# Nanobody mutations at the surface of an SD-repeat protein B domain

The surface covered by the nanobody combined a face of strands, bearing aromatic and polar side chains, with neighbouring loops. It belonged to an SD-repeat containing protein B domain-containing protein from unclassified Gemmatimonadota. All structures and binding effects were computed, not measured.

Target: MPPPPPESPPTGINYANGIVFEDLDGNGLRDPFAGEMGLEGWTVELWWNGQILASTTTDVDGRYQFLNLGNTTYSLCLGSTGGYNETYPVASMSSVSACGSAGALGYTWTFSGVFQQMFPGVFGEMLP

Starting nanobody: QVQLQESGGGSVQAGGSLRLSCVASGSGAIIFETDWYRQAPGKQRELVAGINIDGRTGYGDFVKGRFTISRDNAKNTVYLQMDSLKPEDTAVYYCAALGFRFGRLPDDYWGHGTQVTVSS

Here is the predicted structure of the unmutated complex.
């Protein structure tokens, strides 16, 4: 018997976008002049209901997005850290915890209501 | 669209103080981080200070405790308090922001700059 199709969330008008950047001095700030540029080719995972719904890779400037998100709960998680230490987000922040294939800190949030919403997902990464 | 406007530049003698302001205007964007950069003639632009949405701050090494960045969310304004100014601080100071807009990838926005001149 074929397996049942995977569950999927409702689609909608919301989206998540963000940046993965190299944090050379560990201060949690992006400094393009000092070489704290976006990290290209990093996998960001969108999780829903305990499973990867989608994944993408960051562009040359470390940017990513997920479009057409419904009113439900998602997590944004890194797929790999490549030996980097995460400097942002931090565990004390609301709705931040370890998630995703890498187990690094990520975001969990819920879209609700009738207006388009956006969640910015920023990840700061520092070589040890 | 996001627009940034600097103010508060001017001329001051060494040892003096200035306070720069960066006012953000425009709707439909979340400002994640606001930074001050400076550029002297013939030199590369360099980070002076930054403050992110969570209030975390950072400073360029040359600042050495002389400058303080702060934010007033009610006025959409970021300040750079510059104390103990030296002639080498003479530069055009730029405000920059990392902004998130609906339907767009995150982007950097820049002000037009304000001149700071420090005489010996």
């Amino acid at each position: 018997m074929p397996p049942p199709p995977p569950e999927s969330p409702p689609t909608g008008i919301n989206y998540a976008n963000g940046i993965v950047f190299e944090d050379l001095d560990g201060n949690g700030l992006r400094d393009p002049f000092a070489g704290e540029m976006g990290l290209e080719g990093w996998t960001v995972e969108l999780w829903w209901n305990g499973q990867i719904l989608a994944s993408t890779t960051t562009d040359v400037d470390g940017r990513y997005q997920f479009l057409n998100l419904g009113n439900t709960t998602y997590s944004l998680c890194l797929g790999s850290t490549g030996g980097y230490n995460e400097t942002y987000p931090v565990a004390s922040m609301s709705s931040v915890s370890a998630c995703g294939s890498a187990g690094a800190l990520g975001y969990t949030w819920t879209f609700s209501g009738v207006f388009q919403q956006m969640f910015p997902g920023v990840f700061g990464e520092m070589l040890p | 669209q996001v627009q940034l406007q600097e103010s508060g530049g001017g001329s001051v003698q060494a040892g003096g103080s200035l306070r720069l302001s960066c006012v953000a205007s425009g709707s439909g964007a979340i400002i994640f981080e606001t930074d001050w950069y400076r550029q002297a003639p013939g030199k590369q632009r360099e980070l002076v200070a930054g403050i992110n949405i969570d209030g975390r701050t950072g400073y360029g090494d040359f600042v050495k405790g002389r400058f303080t960045i702060s934010r007033d969310n009610a006025k959409n304004t970021v300040y750079l308090q510059m104390d103990s100014l030296k002639p080498e601080d003479t530069a055009v100071y730029y405000c920059a922001a990392l902004g998130f807009r609906f339907g767009r990838l995150p982007d950097d926005y820049w002000g037009h700059g304000t001149q700071v001149t420090v005489s010996s």

Residues are numbered sequentially along each chain, without an antibody numbering scheme. Initially, the binder's CDR3 lay across target N17, R63 and M118, CDR1 and CDR2 reached target L29 and Y88, and the framework covered target D31 and F33. Each mutant was compared with the parent sequence, meaning the best design up to that point. Mutated positions always refer to the binder.

## The strand face around target N17 and R63

The first mutant combined T to D at position 57, F to Y at position 100 and D to S at position 107, and was predicted to be a much weaker binder. Binder F100 had rested on target N17, G18, M118, P120 and V122, and binder D107 had formed a salt bridge with target R63. No reliable pose emerged, leaving the cause unresolved.

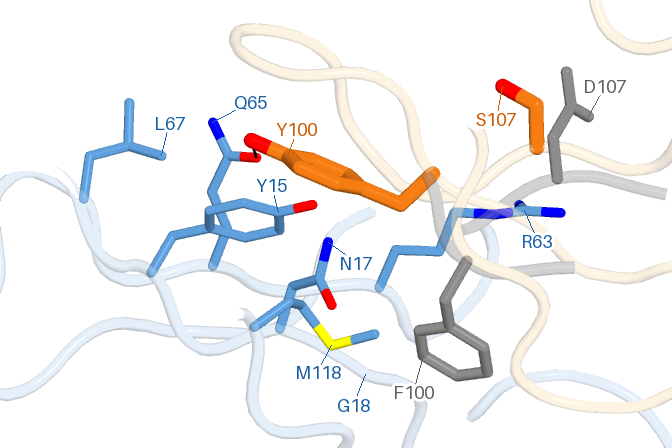
Binder F to Y at position 100 and D to S at position 107 near target N17, R63 and M118, with old side chains gray, new ones orange and target residues blue. Here and below, any dashes link polar atoms that lie close in one sampled model; some don't hold up in repeat predictions, and the text doesn't count them.

Changing F to P at position 32, G to E at position 58 and P to N at position 106 sharply reduced predicted affinity. The complex could not be modelled confidently. Removing rings that had contacted target Y88 and V122 (binder F32) and target N17, G18 and R63 (binder P106) may have contributed.

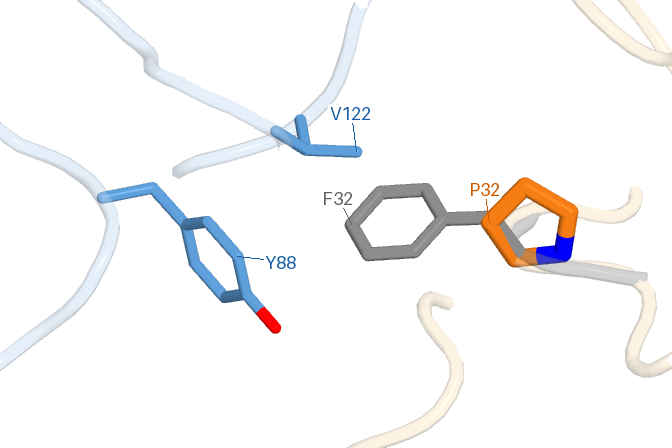
F to P at position 32 near target Y88 and V122, with the mutant laid onto the parent's pose.

## The loop from target N27 to F33

Given E to Q at position 33 and R to N at position 101, the nanobody was expected to bind better. Binder Q33 kept the contact with target L29 and the hydrogen bond to the target R30 backbone, so neither required a charge. Binder N101 gained a backbone hydrogen bond to target N17, which arginine had only grazed. Both mutations were carried forward.

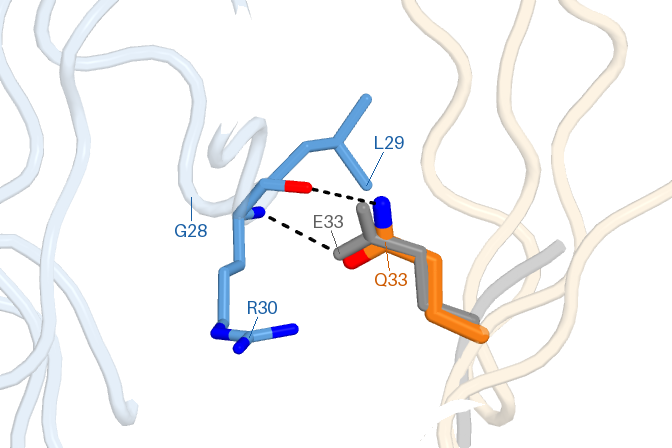
E to Q at position 33 beside target G28, L29 and R30.

The mutant with Q back to E at position 33, G to Y at position 50 and R to Y at position 56 was a far weaker binder in the model. Binder Y50 reached target L29, but position 33 lost its grip on L29 and R30, and position 56 its hydrogen bond to the target N27 backbone. Two added rings may have crowded this loop.

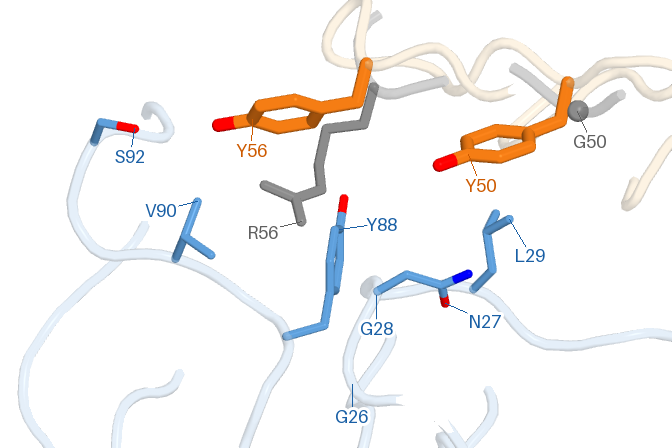
R to Y at position 56 and G to Y at position 50 near target N27, L29 and V90.

## CDR3 along the target strands

Substituting D to L at position 35, L to Y at position 105 and D to P at position 107 greatly lowered computed affinity. Binder Y105 retained target R63 and Y64 but not Q65, while L35 and P107 offered little contact. Binder I30, N52 and P106 also lost contacts, suggesting a wider disturbance.

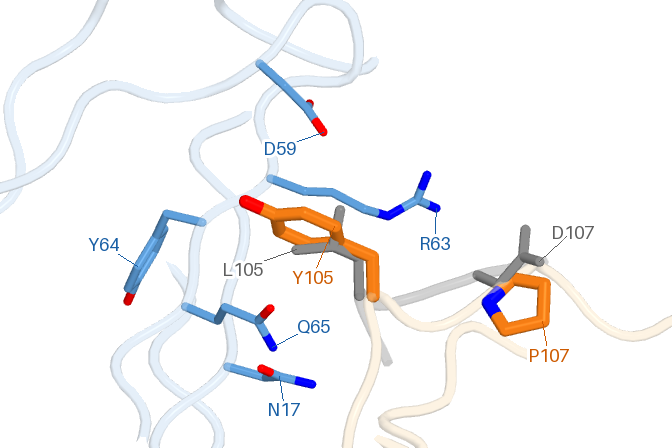
L to Y at position 105 and D to P at position 107 near target R63, Y64 and Q65.

With G to E at position 28, F to M at position 32 and L to E at position 105, the nanobody was expected to bind worse. Binder E105 formed a salt bridge with target R63, but gave up leucine's packing along target R63 to Q65. Binder M32 exchanged target Y88 for P120, and binder E28 found no lasting partner. The new charge pair apparently could not offset the losses.

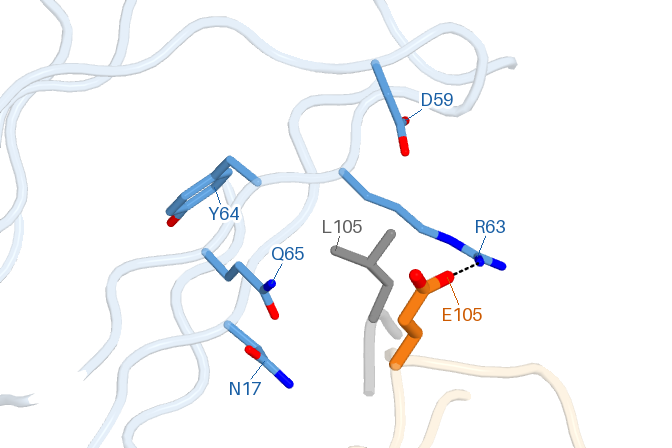
L to E at position 105 near target R63, Y64 and Q65.

The mutant carrying L to D at position 98, F to L at position 100 and L to W at position 105 was modelled as a much weaker binder. Binder D98 paired with target R30, and binder L100 made a backbone hydrogen bond to target N17. However, L100 packed only against target P120, and the bulky binder W105 left its strand for target D61. Again, a salt bridge came with poorer packing.

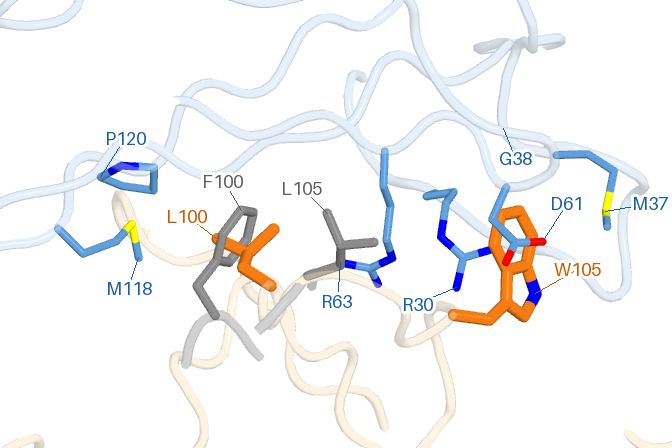
F to L at position 100 and L to W at position 105 near target D61, R63, M118 and P120.

Changing I to E at position 30, D to E at position 107 and D to Y at position 108 markedly reduced predicted affinity. Binder Y108 traded a salt bridge with target R30 for packing on R30 and P32 and a hydrogen bond to the R30 backbone. Binder E107 remained peripheral. Binder E30 still touched target M118 and P120, nonpolar neighbours that probably suited a charge poorly.

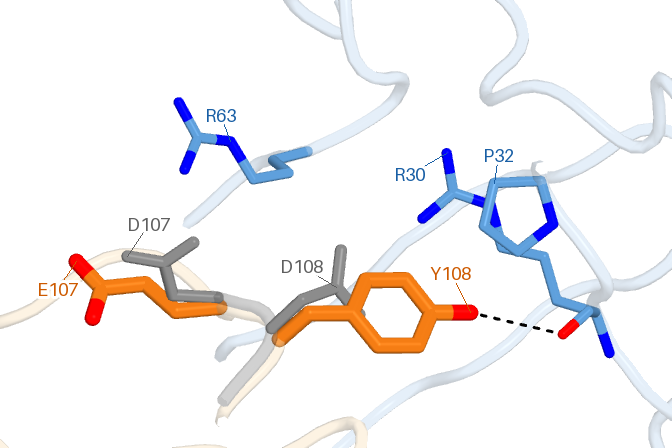
D to Y at position 108 and D to E at position 107 near target R30, P32 and R63.

Given R to K at position 56 and F to L at position 102, the nanobody was expected to bind about as well as before. Binder K56, also long and positively charged, preserved the hydrogen bond to target N27. The smaller binder L102 kept target Y15 but lost Q116, Q117 and M118, with no evident net cost. The parent sequence was retained.

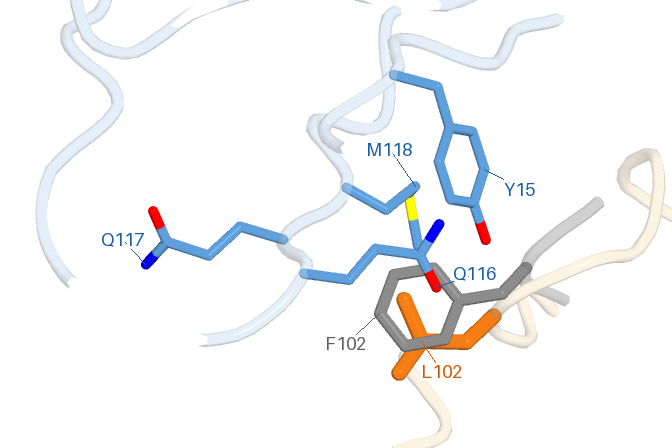
F to L at position 102 near target Y15, Q116, Q117 and M118.

## The CDR loops around target L29, Y88 and P120

The mutant with F to H at position 32, N to L at position 52 and G to T at position 58 was predicted to be a stronger binder. Binder H32 kept an aromatic ring against target Y88 and V122, L52 extended its packing from target L29 to G28, and T58 only brushed that loop. Better nonpolar coverage may have outweighed the hydrogen bonds lost at binder R56 and N101. All three mutations entered the parent sequence.

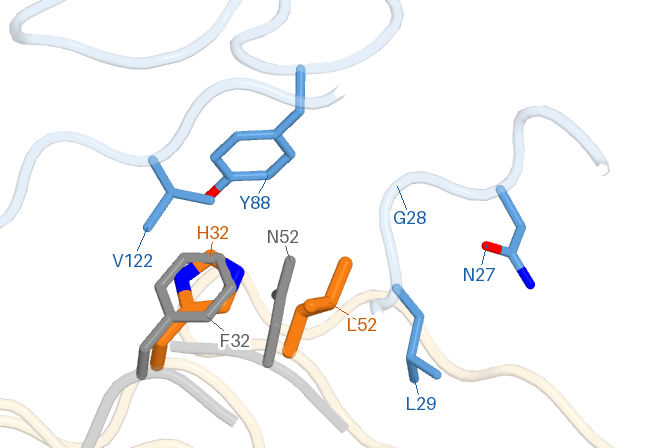
N to L at position 52 and F to H at position 32 near target G28, L29, Y88 and V122.

Substituting D to I at position 54, F to M at position 100 and P to I at position 106 enhanced computed affinity. Binder I54 packed against target Y88 and M93, which aspartate had scarcely touched in the parent. The flexible binder M100 gained target F119 while releasing G18 and V122. Binder I106 reached target I19 and added a backbone hydrogen bond to target N17, plausibly through the amide hydrogen that proline lacks. All three were kept, although their contributions were not separated.

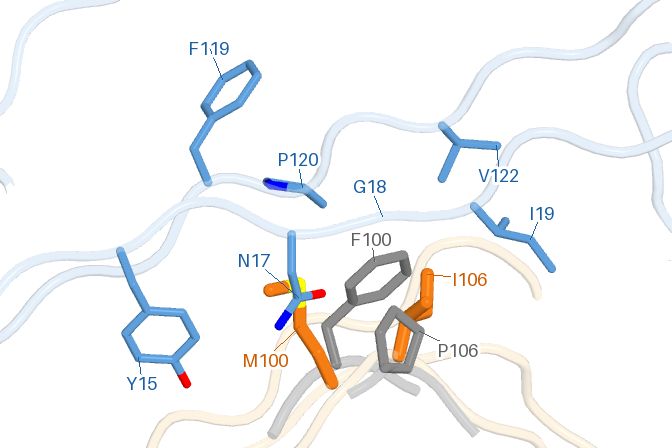
F to M at position 100 and P to I at position 106 near target N17, I19, F119 and P120.

With I to L at position 53 and D to P at position 108, the nanobody was expected to bind far worse. No dependable pose was obtained. Binder I53 had hardly contacted target Y88, so the likelier cause was proline, which removed the salt bridge to target R30 and constrained the backbone.

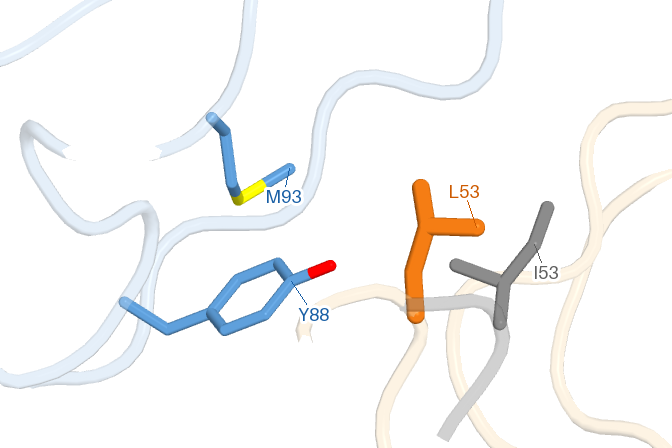
I to L at position 53 near target Y88 and M93.

The mutant combining H to V at position 32 with F to L at position 102 was modelled as a much weaker binder, with no confident placement. Binder L102 had been tolerated in an earlier background, which cast suspicion on the loss of the ring facing target Y88 and V122.

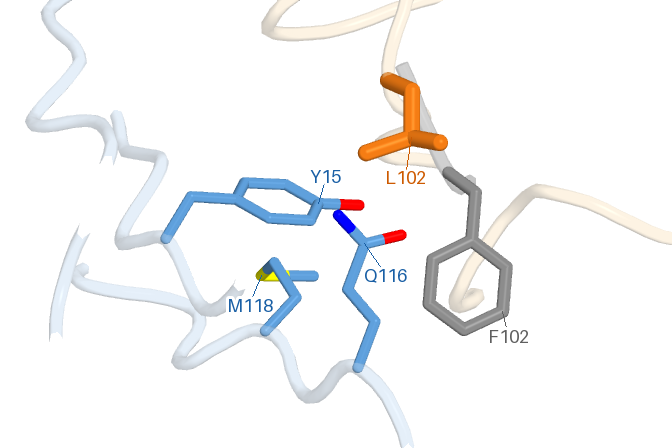
F to L at position 102 near target Y15, Q116 and M118.

## The base of CDR3 and target R30

Changing R to F at position 104 and D to W at position 108 was neutral for predicted affinity. Position 104 still bonded to target N17 through its backbone, which any standard side chain but proline could plausibly allow. Binder W108 packed on target R30 and P32, perhaps compensating for the lost salt bridge. Neither mutation was adopted.

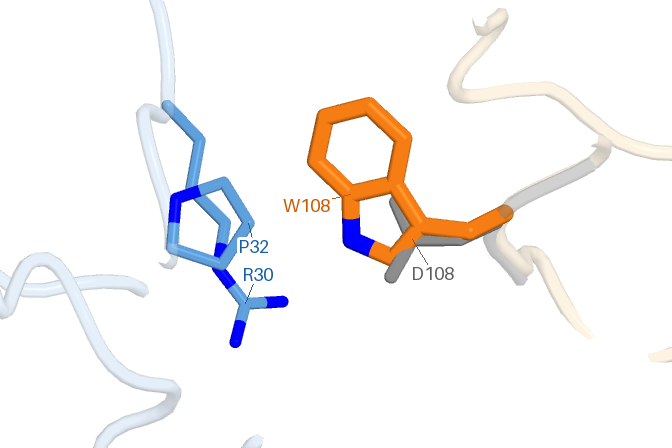
D to W at position 108 beside target R30 and P32.

Given D to G at position 107 and D to N at position 108, the nanobody was expected to bind much worse, and its pose was uncertain. Binder D107 had only grazed target R63. Binder N108 offered target R30 neither a charge nor a broad ring, which may have mattered more.

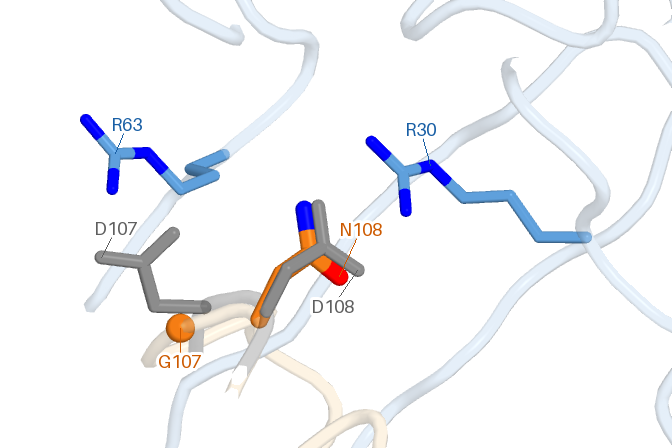
D to N at position 108 and D to G at position 107 near target R30 and R63, with the mutant laid onto the parent's pose.

The mutant with I to L at position 51 and D to G at position 108 was predicted to be a far weaker binder. Neither new residue held the target, and the nanobody shifted. Binder H32 gained contacts, but I30, I54 and M100 lost target M118, Y88 and F119, respectively, consistent with position 108 having anchored the pose.

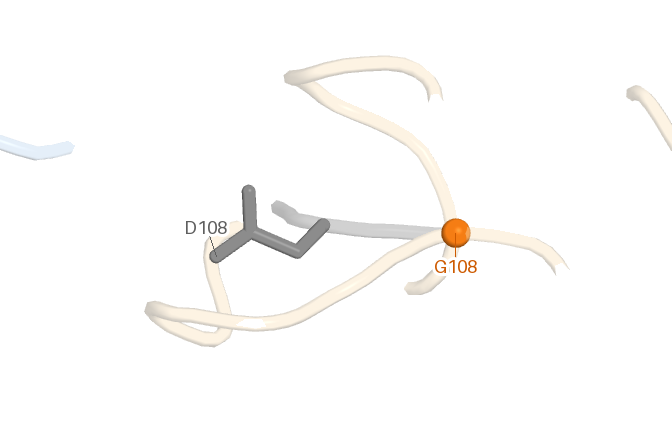
D to G at position 108, with the parent laid onto the new pose and no target residue close enough to be drawn.

## The interface as a whole

The best design carried Q33, N101, H32, L52, T58, I54, M100 and I106. It was predicted to bind far better than the starting nanobody, with a confidently modelled interface.

Final nanobody: QVQLQESGGGSVQAGGSLRLSCVASGSGAIIHQTDWYRQAPGKQRELVAGILIIGRTTYGDFVKGRFTISRDNAKNTVYLQMDSLKPEDTAVYYCAALGMNFGRLIDDYWGHGTQVTVSS

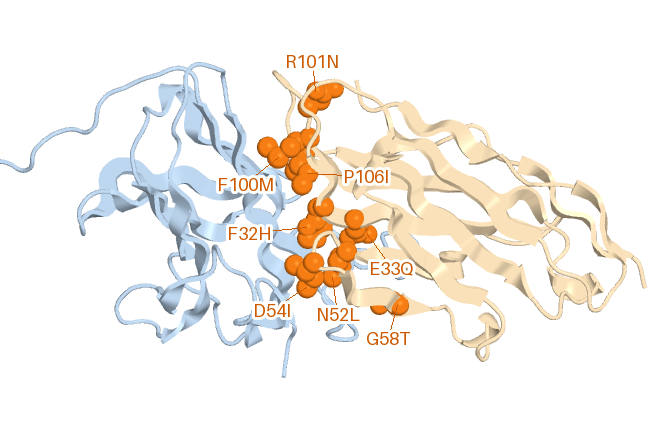
The final complex, with the target pale blue, the binder pale orange and side chains that differ from the start as orange spheres.

Because mutations came in groups, individual preferences remained inferences. The predictions favored a CDR3 that bonded through its backbone to target Y15, N17 and R63, with nonpolar binder I30, M100, L105 and I106 covering the strands. Target Y88 appeared to suit an aromatic ring at binder position 32 and an aliphatic side chain at 54. Along target N27 to R30, the predictions favored binder Q33, L52 and a long basic residue at 56, while framework Y37, R45, L47 and W110 covered target D31 and F33. Target R30 was served by aspartate at binder position 108, with tryptophan a possible alternative.

The predictions argued against combinations that placed large rings at binder positions 50, 56 or 105, removed the ring at 32, traded nonpolar packing for charge, or put glycine, proline or asparagine at 108.